# An antibody Fv against the mannitol EIIA domain

The target is the EIIA type-2 domain of the *Escherichia coli* mannitol-specific PTS component EIICBA: FKLGAENIFLGRKAATKEEAIRFAGEQLVKGGYVEPEYVQAMLDREKLTPTYLGESIAVPHGTVEAKDRVLKTGVVFCQYPEGVRFGEEEDDIARLVIGIAARNNEHIQVITSLTNALDDESVIERLAHTTSVDEVLELLAGR

The starting Fv is: VH: QVQLVQSGAEVKKPGASVKVSCKASGYEINLFQMHWVRQAPGQGLEWMGYIYDNPIFMKYNEKFKGKATMTSDTSASTAYMELSSLRSDDTAVYYCARTSDRGFSLAYWGQGTTVTVSS VL: DIVMTQSPSTLSASVGDRVTITCKASQSVKKKLAWYQQKPGKAPKLLISDASTLQSGVPSRFSGSGSGTEFTLTISSLQPDDFATYFCQQYLRTPLTFGQGTKLEIK

The predicted pose of the binder on its target:
Amino acid sequence: FKLGAENIFLGRKAATKEEAIRFAGEQLVKGGYVEPEYVQAMLDREKLTPTYLGESIAVPHGTVEAKDRVLKTGVVFCQYPEGVRFGEEEDDIARLVIGIAARNNEHIQVITSLTNALDDESVIERLAHTTSVDEVLELLAGR
Amino acid sequence: QVQLVQSGAEVKKPGASVKVSCKASGYEINLFQMHWVRQAPGQGLEWMGYIYDNPIFMKYNEKFKGKATMTSDTSASTAYMELSSLRSDDTAVYYCARTSDRGFSLAYWGQGTTVTVSS
Amino acid sequence: DIVMTQSPSTLSASVGDRVTITCKASQSVKKKLAWYQQKPGKAPKLLISDASTLQSGVPSRFSGSGSGTEFTLTISSLQPDDFATYFCQQYLRTPLTFGQGTKLEIK
Repeated sequence: FKLGAENIFLGRKAATKEEAIRFAGEQLVKGGYVEPEYVQAMLDREKLTPTYLGESIAVPHGTVEAKDRVLKTGVVFCQYPEGVRFGEEEDDIARLVIGIAARNNEHIQVITSLTNALDDESVIERLAHTTSVDEVLELLAGR
Repeated sequence: QVQLVQSGAEVKKPGASVKVSCKASGYEINLFQMHWVRQAPGQGLEWMGYIYDNPIFMKYNEKFKGKATMTSDTSASTAYMELSSLRSDDTAVYYCARTSDRGFSLAYWGQGTTVTVSS
Repeated sequence: DIVMTQSPSTLSASVGDRVTITCKASQSVKKKLAWYQQKPGKAPKLLISDASTLQSGVPSRFSGSGSGTEFTLTISSLQPDDFATYFCQQYLRTPLTFGQGTKLEIK
């Protein structure tokens, strides 16, 4: 899987994490990465534990039981400059909501690439505020 | 009844490697971050990194990149940390710790694994 | 890296005393601060999350306060079981960092 401009959605607003997760899931459906039932699987997974990682990043993805709903590996990068509450503590606010659908070993490689790119606080801040899809591609690819 | 049980103490010579295990019970290991923290004799606590499985996401303290390798095996409910090219200043107690149910404070700790590096 | 500085490094006190330990961060950590208790030969035990939220099973004589760069842990009436080393820890940003510790000793 290679992140392209069609997987990047900047300047979004959401009142709740469920709204942000649903948007990410719908974009995964539109991109042909998942069957429609995967959207509810993402919401169901979030109920088990938040997919918030800290540092303004959330990684919503489906339950283990929904693996058969993944048609091909795909990632959607959704930016919320004003933030969305994704965790239960004060200030658990995501500005980067990265929806993930992965098949088999491919999901390991995709996540490793994202982890490396997001290891730098200055990169996270630029990604959270940029208005340039090309900048997102450069920051995530230039790893 | 979350429990983290670590492998036993290790005595190693400089240049060797060691792999510490941390077996989790009472929850599904892939649902929470697993952190590693070290404590040299008579010293404070030092964060080494975390691994988050399914999907795998991990971060290392820069100090330990190249020294430590964190992995997990979901089917065995076990996290691992391997230290390579051991030196005497790697002598420490190494803890695994899981995040709390509601946030990222470290609520559950293994009993610690003493690694002693001596010639 | 966010540096966490505790004071005092060592504190002598008697059973029944009120004690306060402070923790300063080199930059704002908002409320992402935890306090841990550690006894010799044992793993740390989480006492407080989110600067002030007491963990289940922790006695109510423990309390935490603060936000931003300055935090306190207070034990309102010291008990024999409370003689230990205490660490603050920020978890706003990686690398996660601990204070150097405060050893609370019996007088």

The site combines a hydrophobic patch around target Leu53, Ile111 and Leu118 with polar Arg45 and His61, all met by heavy-chain CDR-H2. The light chain faces acidic target residues, including Glu55, Glu89, Asp91 and Glu121. Numbering is sequential along each chain. All structures and binding outcomes are computed, and none has been checked by experiment.

## CDR-H2 and the acidic flank

Step 1 makes heavy-chain Asn54Gly+Pro55Gly. The asparagine's backbone hydrogen-bonds to target His61, and the proline rests against the same residue. The model expects binding to rise, and this variant becomes the current lead. Neither glycine holds a steady contact, so contacts do not explain the gain; a more flexible loop may seat its other residues better.

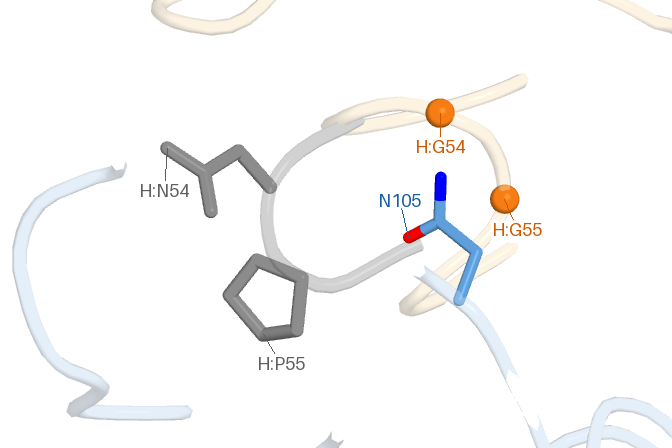
Heavy-chain Asn54Gly+Pro55Gly near target Asn105, with the old binder overlaid on the new pose, old side chains gray, new residues orange and target residues blue. Only one of the repeated predictions is pictured each time, with dashes for its possible hydrogen bonds; the discussion ignores those that don't recur across predictions.

Step 2 tries light-chain Arg93Lys, where arginine lies against target Glu55 and forms a salt bridge with Glu121. The predicted interaction keeps the strength of the current lead, which stays. Lysine preserves the bridge, probably explaining the tolerance.

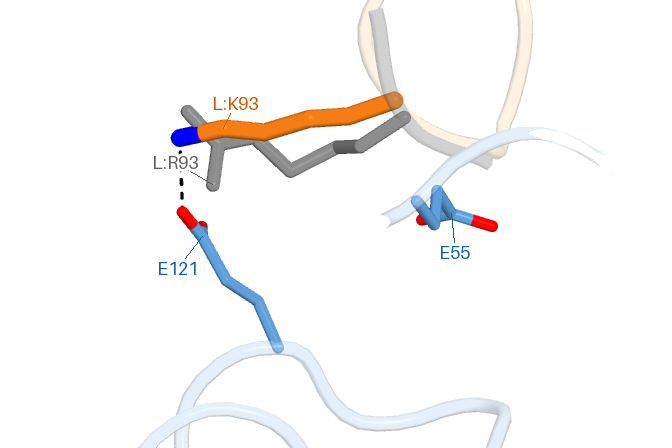
Light-chain Arg93Lys beside target Glu55 and Glu121.

Step 3, heavy-chain Gly103Asn, replaces a residue that only grazes target Glu89. A little predicted affinity is gained, and the replacement is carried forward. Asparagine makes no steady contact, so any benefit may be indirect: light-chain Lys32 acquires a salt bridge to target Asp91.

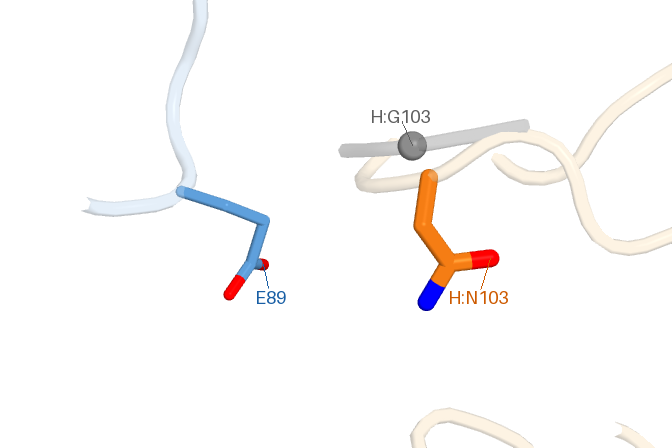
Heavy-chain Gly103Asn near target Glu89.

Step 4 makes heavy-chain Asp53Trp+Met58Glu. The aspartate hydrogen-bonds to target His61, while the methionine brushes Thr115. The calculation suggests unchanged binding, and neither is kept. In a shifted pose, tryptophan lies against target His61, Ile100 and Ala102, perhaps offsetting the lost hydrogen bond. The glutamate remains peripheral.

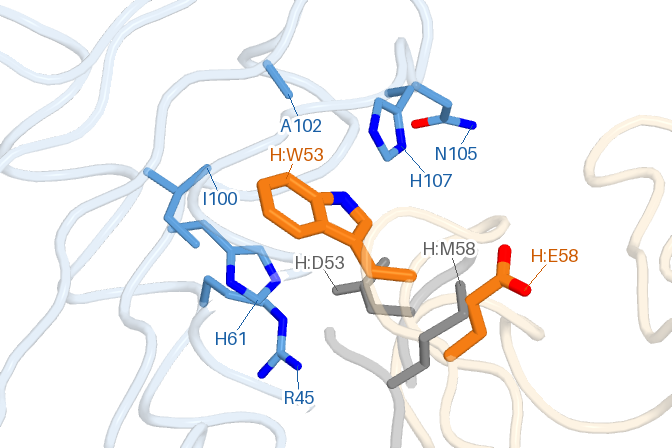
Heavy-chain Asp53Trp+Met58Glu with target His61, Ile100 and Ala102.

## The charged contacts

Step 5 tries light-chain Arg93His, removing the arginine beside target Glu55 and Glu121. The model expects binding to hold, and the current lead stands. Histidine hydrogen-bonds to target Glu121, suggesting that a polar contact can stand in for the salt bridge.

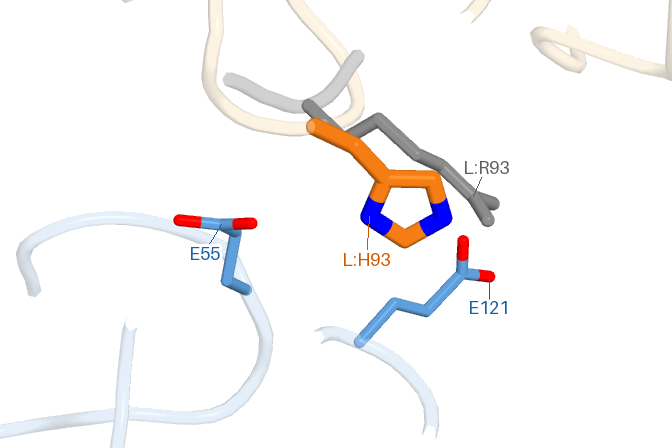
Light-chain Arg93His beside target Glu55 and Glu121.

Step 6 combines heavy-chain Gln33Phe+Lys59Arg+Asp101Lys. On the target, the glutamine hydrogen-bonds to the Leu53 backbone, the lysine engages Glu55 and the Leu118 backbone, and the aspartate scarcely reaches Glu88. The modelled interaction loses strength, and the set is dropped. Arginine adds a bridge to target Asp119, but phenylalanine trades the hydrogen bond for packing, and the new lysine finds no steady partner. An unsatisfied backbone group may be the cost, though no replacement is isolated here.

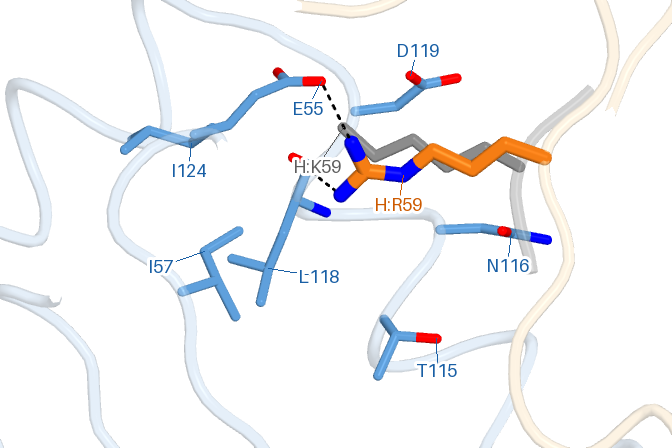
Heavy-chain Lys59Arg among target Glu55, Leu118 and Asp119.

Step 7, light-chain Lys30Tyr, replaces a lysine in marginal contact with target Asp91. Predicted affinity is lost, so lysine stays. Tyrosine is equally marginal, and light-chain Lys32 loses its bridge to that aspartate. Positive charge probably helps near this acidic loop even without close contact.

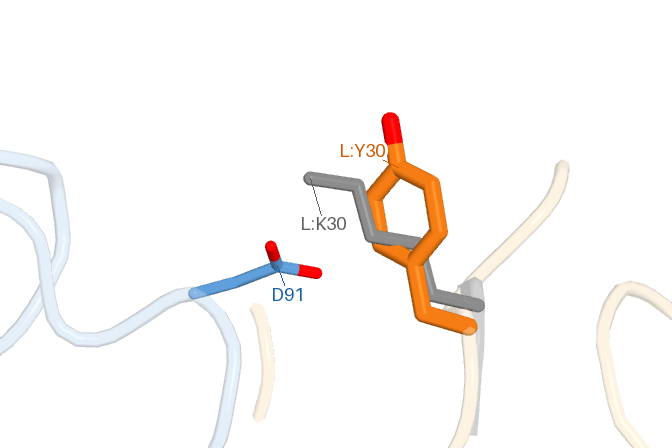
Light-chain Lys30Tyr near target Asp91.

Step 8 joins heavy-chain Met58Leu + light-chain Arg93Lys. The methionine skims target Thr115, and the arginine meets Glu55 and Glu121. The calculation suggests poorer binding, and the pair is set aside. Lysine keeps the salt bridge and leucine remains peripheral, but CDR-H2 contacts rearrange, with heavy-chain Phe57 leaving target Leu118. Since the lysine alone is neutral on an earlier lead, suspicion falls on the leucine.

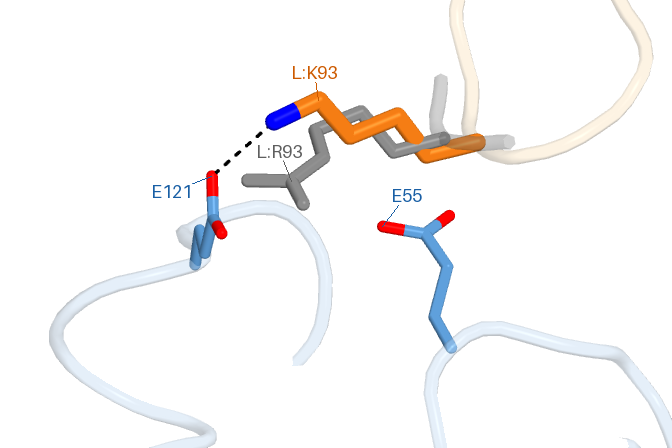
Light-chain Arg93Lys with target Glu55 and Glu121.

## The heavy-chain aromatic residues

Step 9 makes heavy-chain Leu31Asn+Tyr52Gln. The leucine lies against target Arg45 and Leu48; the tyrosine hydrogen-bonds to target Arg45 and covers Leu53, Val59 and His61. The model expects binding to fall steeply, and neither is kept. Asparagine retains a backbone hydrogen bond to target Thr49 and contact with Leu48, but glutamine hardly reaches the ring's former partners. Lost packing is the likely cause, with each replacement's share unknown.

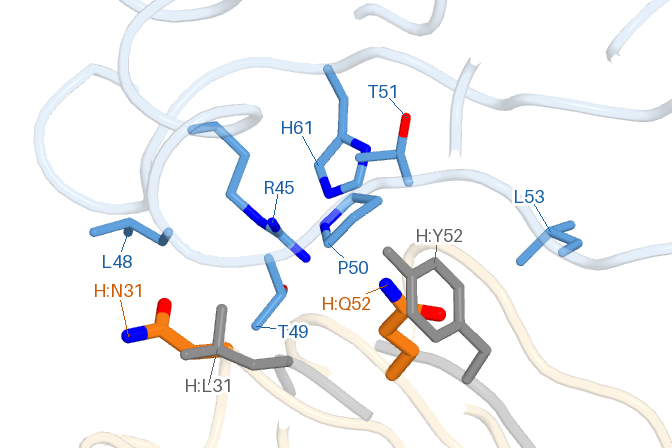
Heavy-chain Leu31Asn+Tyr52Gln facing target Arg45, Leu48, Thr49, Leu53 and His61.

Step 10, heavy-chain Tyr52Phe, removes only the hydroxyl from the tyrosine that bonds to target Arg45. The predicted interaction weakens against the current lead, so tyrosine stays. Phenylalanine still covers target Leu53 and Val59 but loses Arg45 and His61, implying that the ring alone is insufficient.

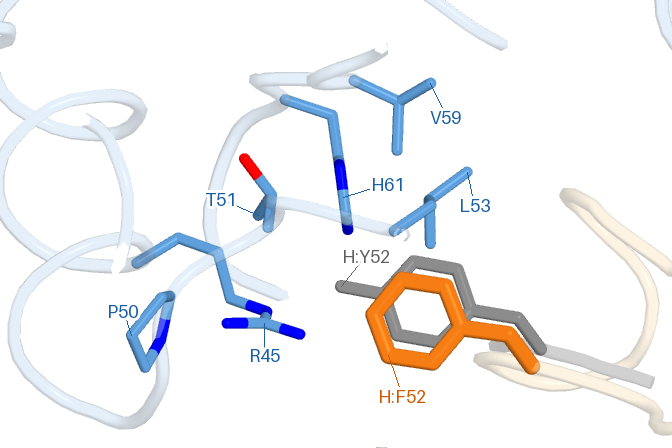
Heavy-chain Tyr52Phe with target Arg45, Leu53, Val59 and His61.

Step 11 makes heavy-chain Asp53Phe+Phe104Val. The aspartate bonds to target His61, and the original phenylalanine spans target Tyr52, Leu53 and Gly54. Predicted affinity is neither gained nor lost, and the current lead stands. The pose shifts, with the new ring against target His61 and valine lacking steady contact. The effects may cancel, or both may be small.

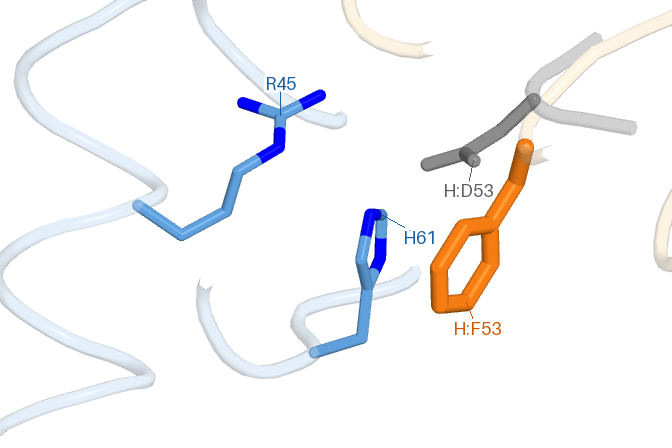
Heavy-chain Asp53Phe beside target Arg45 and His61.

Step 12 tries heavy-chain Met58Leu+Phe104Lys, replacing the methionine near target Thr115 and the ring over target Tyr52 to Gly54. The calculation points to poorer binding, and both are dropped. Lysine hydrogen-bonds to the target Tyr52 backbone and touches Leu53, while leucine makes only glancing contacts. CDR-H2 rearranges much as in step 8, so the shared leucine may matter as much as the lost ring.

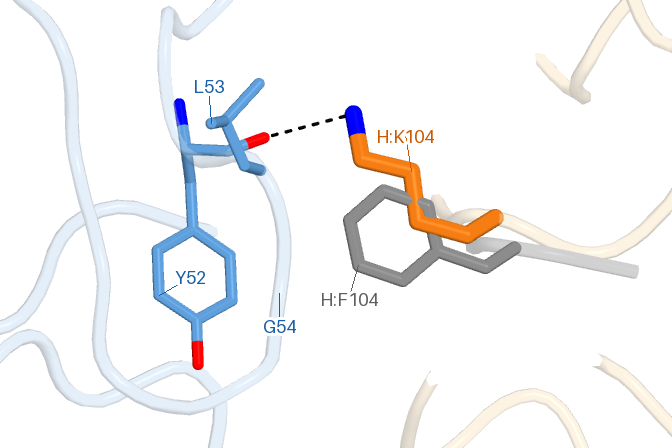
Heavy-chain Phe104Lys against target Tyr52, Leu53 and Gly54.

Step 13 combines heavy-chain Phe57Trp+Ala107Glu + light-chain Arg93Lys. The phenylalanine sits among target Leu53, Ile57, Val59, Thr115 and Leu118, the alanine has no steady contact, and the arginine meets target Glu55 and Glu121. The model expects binding to rise, and all three enter the current lead. Tryptophan keeps the old ring's partners and also reaches target Ile98, Ile100, Ile111 and Leu114. Glutamate finds no partner, and lysine preserves arginine's contacts. Fuller burial of the hydrophobic patch is a plausible reason, although tryptophan is never tested alone.

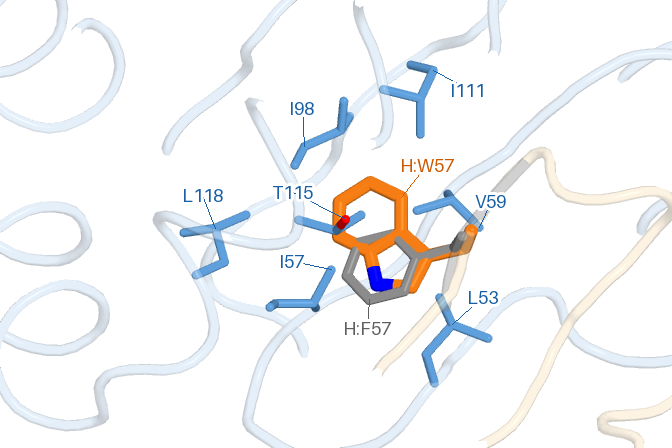
Heavy-chain Phe57Trp among target Leu53, Ile57, Val59, Ile98, Ile111, Thr115 and Leu118.

## The rim of the site

Step 14, heavy-chain Asn103Gly, restores glycine where asparagine now grazes target Glu89. The modelled interaction keeps its strength, and asparagine stays. Glycine makes no steady contact, and the slight advantage seen in step 3 appears marginal or dependent on context.

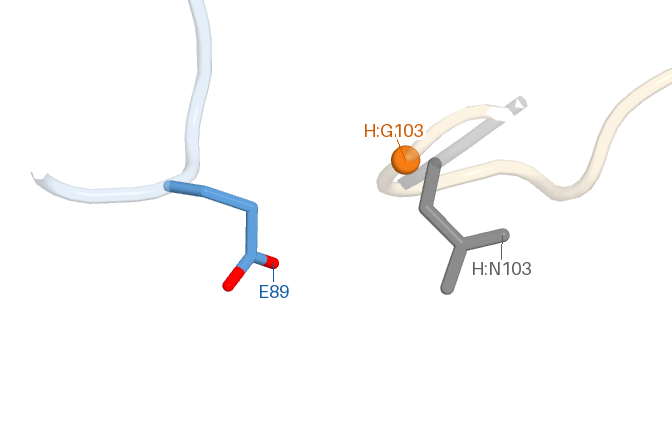
Heavy-chain Asn103Gly near target Glu89.

Step 15 pairs heavy-chain Lys59Arg + light-chain Asp50Lys. The original lysine bridges target Glu55 and Asp119, while the aspartate sits near the like charge of target Glu89. Predicted affinity is unchanged, and neither is adopted. Arginine keeps the bridges, and the new lysine pairs with target Glu90. Water may screen these charges enough to blunt the better match.

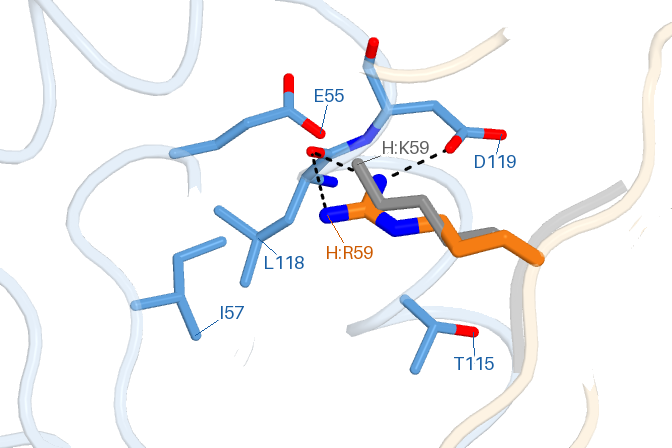
Heavy-chain Lys59Arg with target Glu55, Leu118 and Asp119.

Step 16, heavy-chain Phe32Trp, enlarges a ring resting on target Thr49. The calculation suggests unchanged binding, so phenylalanine stays. Tryptophan touches only the same threonine, apparently finding no further surface to bury.

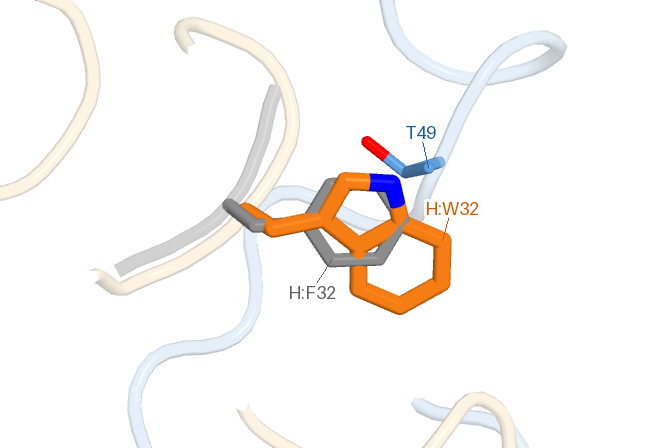
Heavy-chain Phe32Trp against target Thr49.

## The whole interface

The best design is that of step 13, predicted to bind far better than the start. It carries heavy-chain Asn54Gly+Pro55Gly+Phe57Trp+Gly103Asn+Ala107Glu and light-chain Arg93Lys.

Its sequence is: VH: QVQLVQSGAEVKKPGASVKVSCKASGYEINLFQMHWVRQAPGQGLEWMGYIYDGGIWMKYNEKFKGKATMTSDTSASTAYMELSSLRSDDTAVYYCARTSDRNFSLEYWGQGTTVTVSS VL: DIVMTQSPSTLSASVGDRVTITCKASQSVKKKLAWYQQKPGKAPKLLISDASTLQSGVPSRFSGSGSGTEFTLTISSLQPDDFATYFCQQYLKTPLTFGQGTKLEIK

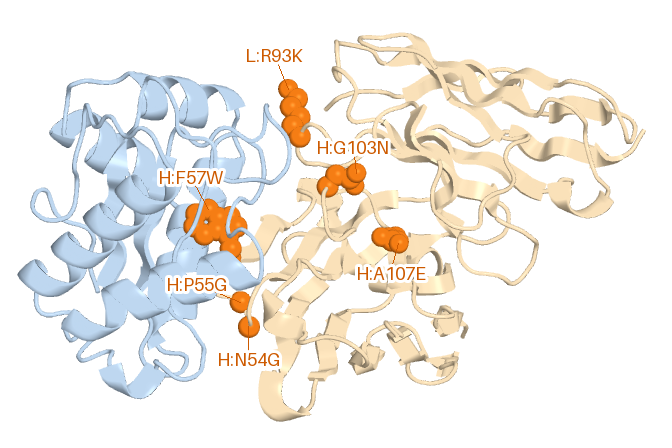
The final complex, with the target pale blue, the binder pale orange and side chains that differ from the start as orange spheres.

The predictions favor an interface centered on CDR-H2. In the heavy chain, this means tryptophan at 57 to fill the hydrophobic patch, glycines at 54 and 55, and tyrosine at 52, which both packs and hydrogen-bonds to target Arg45. The acidic flank suits positive side chains at heavy-chain 59 and light-chain 30 and 32, while light-chain 93 accepts arginine, lysine or histidine.

The predictions disfavor removing the hydroxyl of heavy-chain Tyr52 or exchanging light-chain Lys30 for tyrosine. Heavy-chain Asn31, Phe33, Gln52, Leu58, Lys101 and Lys104 also warrant caution, though they appear only in combinations. Extra bulk brings no predicted gain in the variants at heavy-chain 32 and 53; it appears most useful where the target has hydrophobic surface left to cover.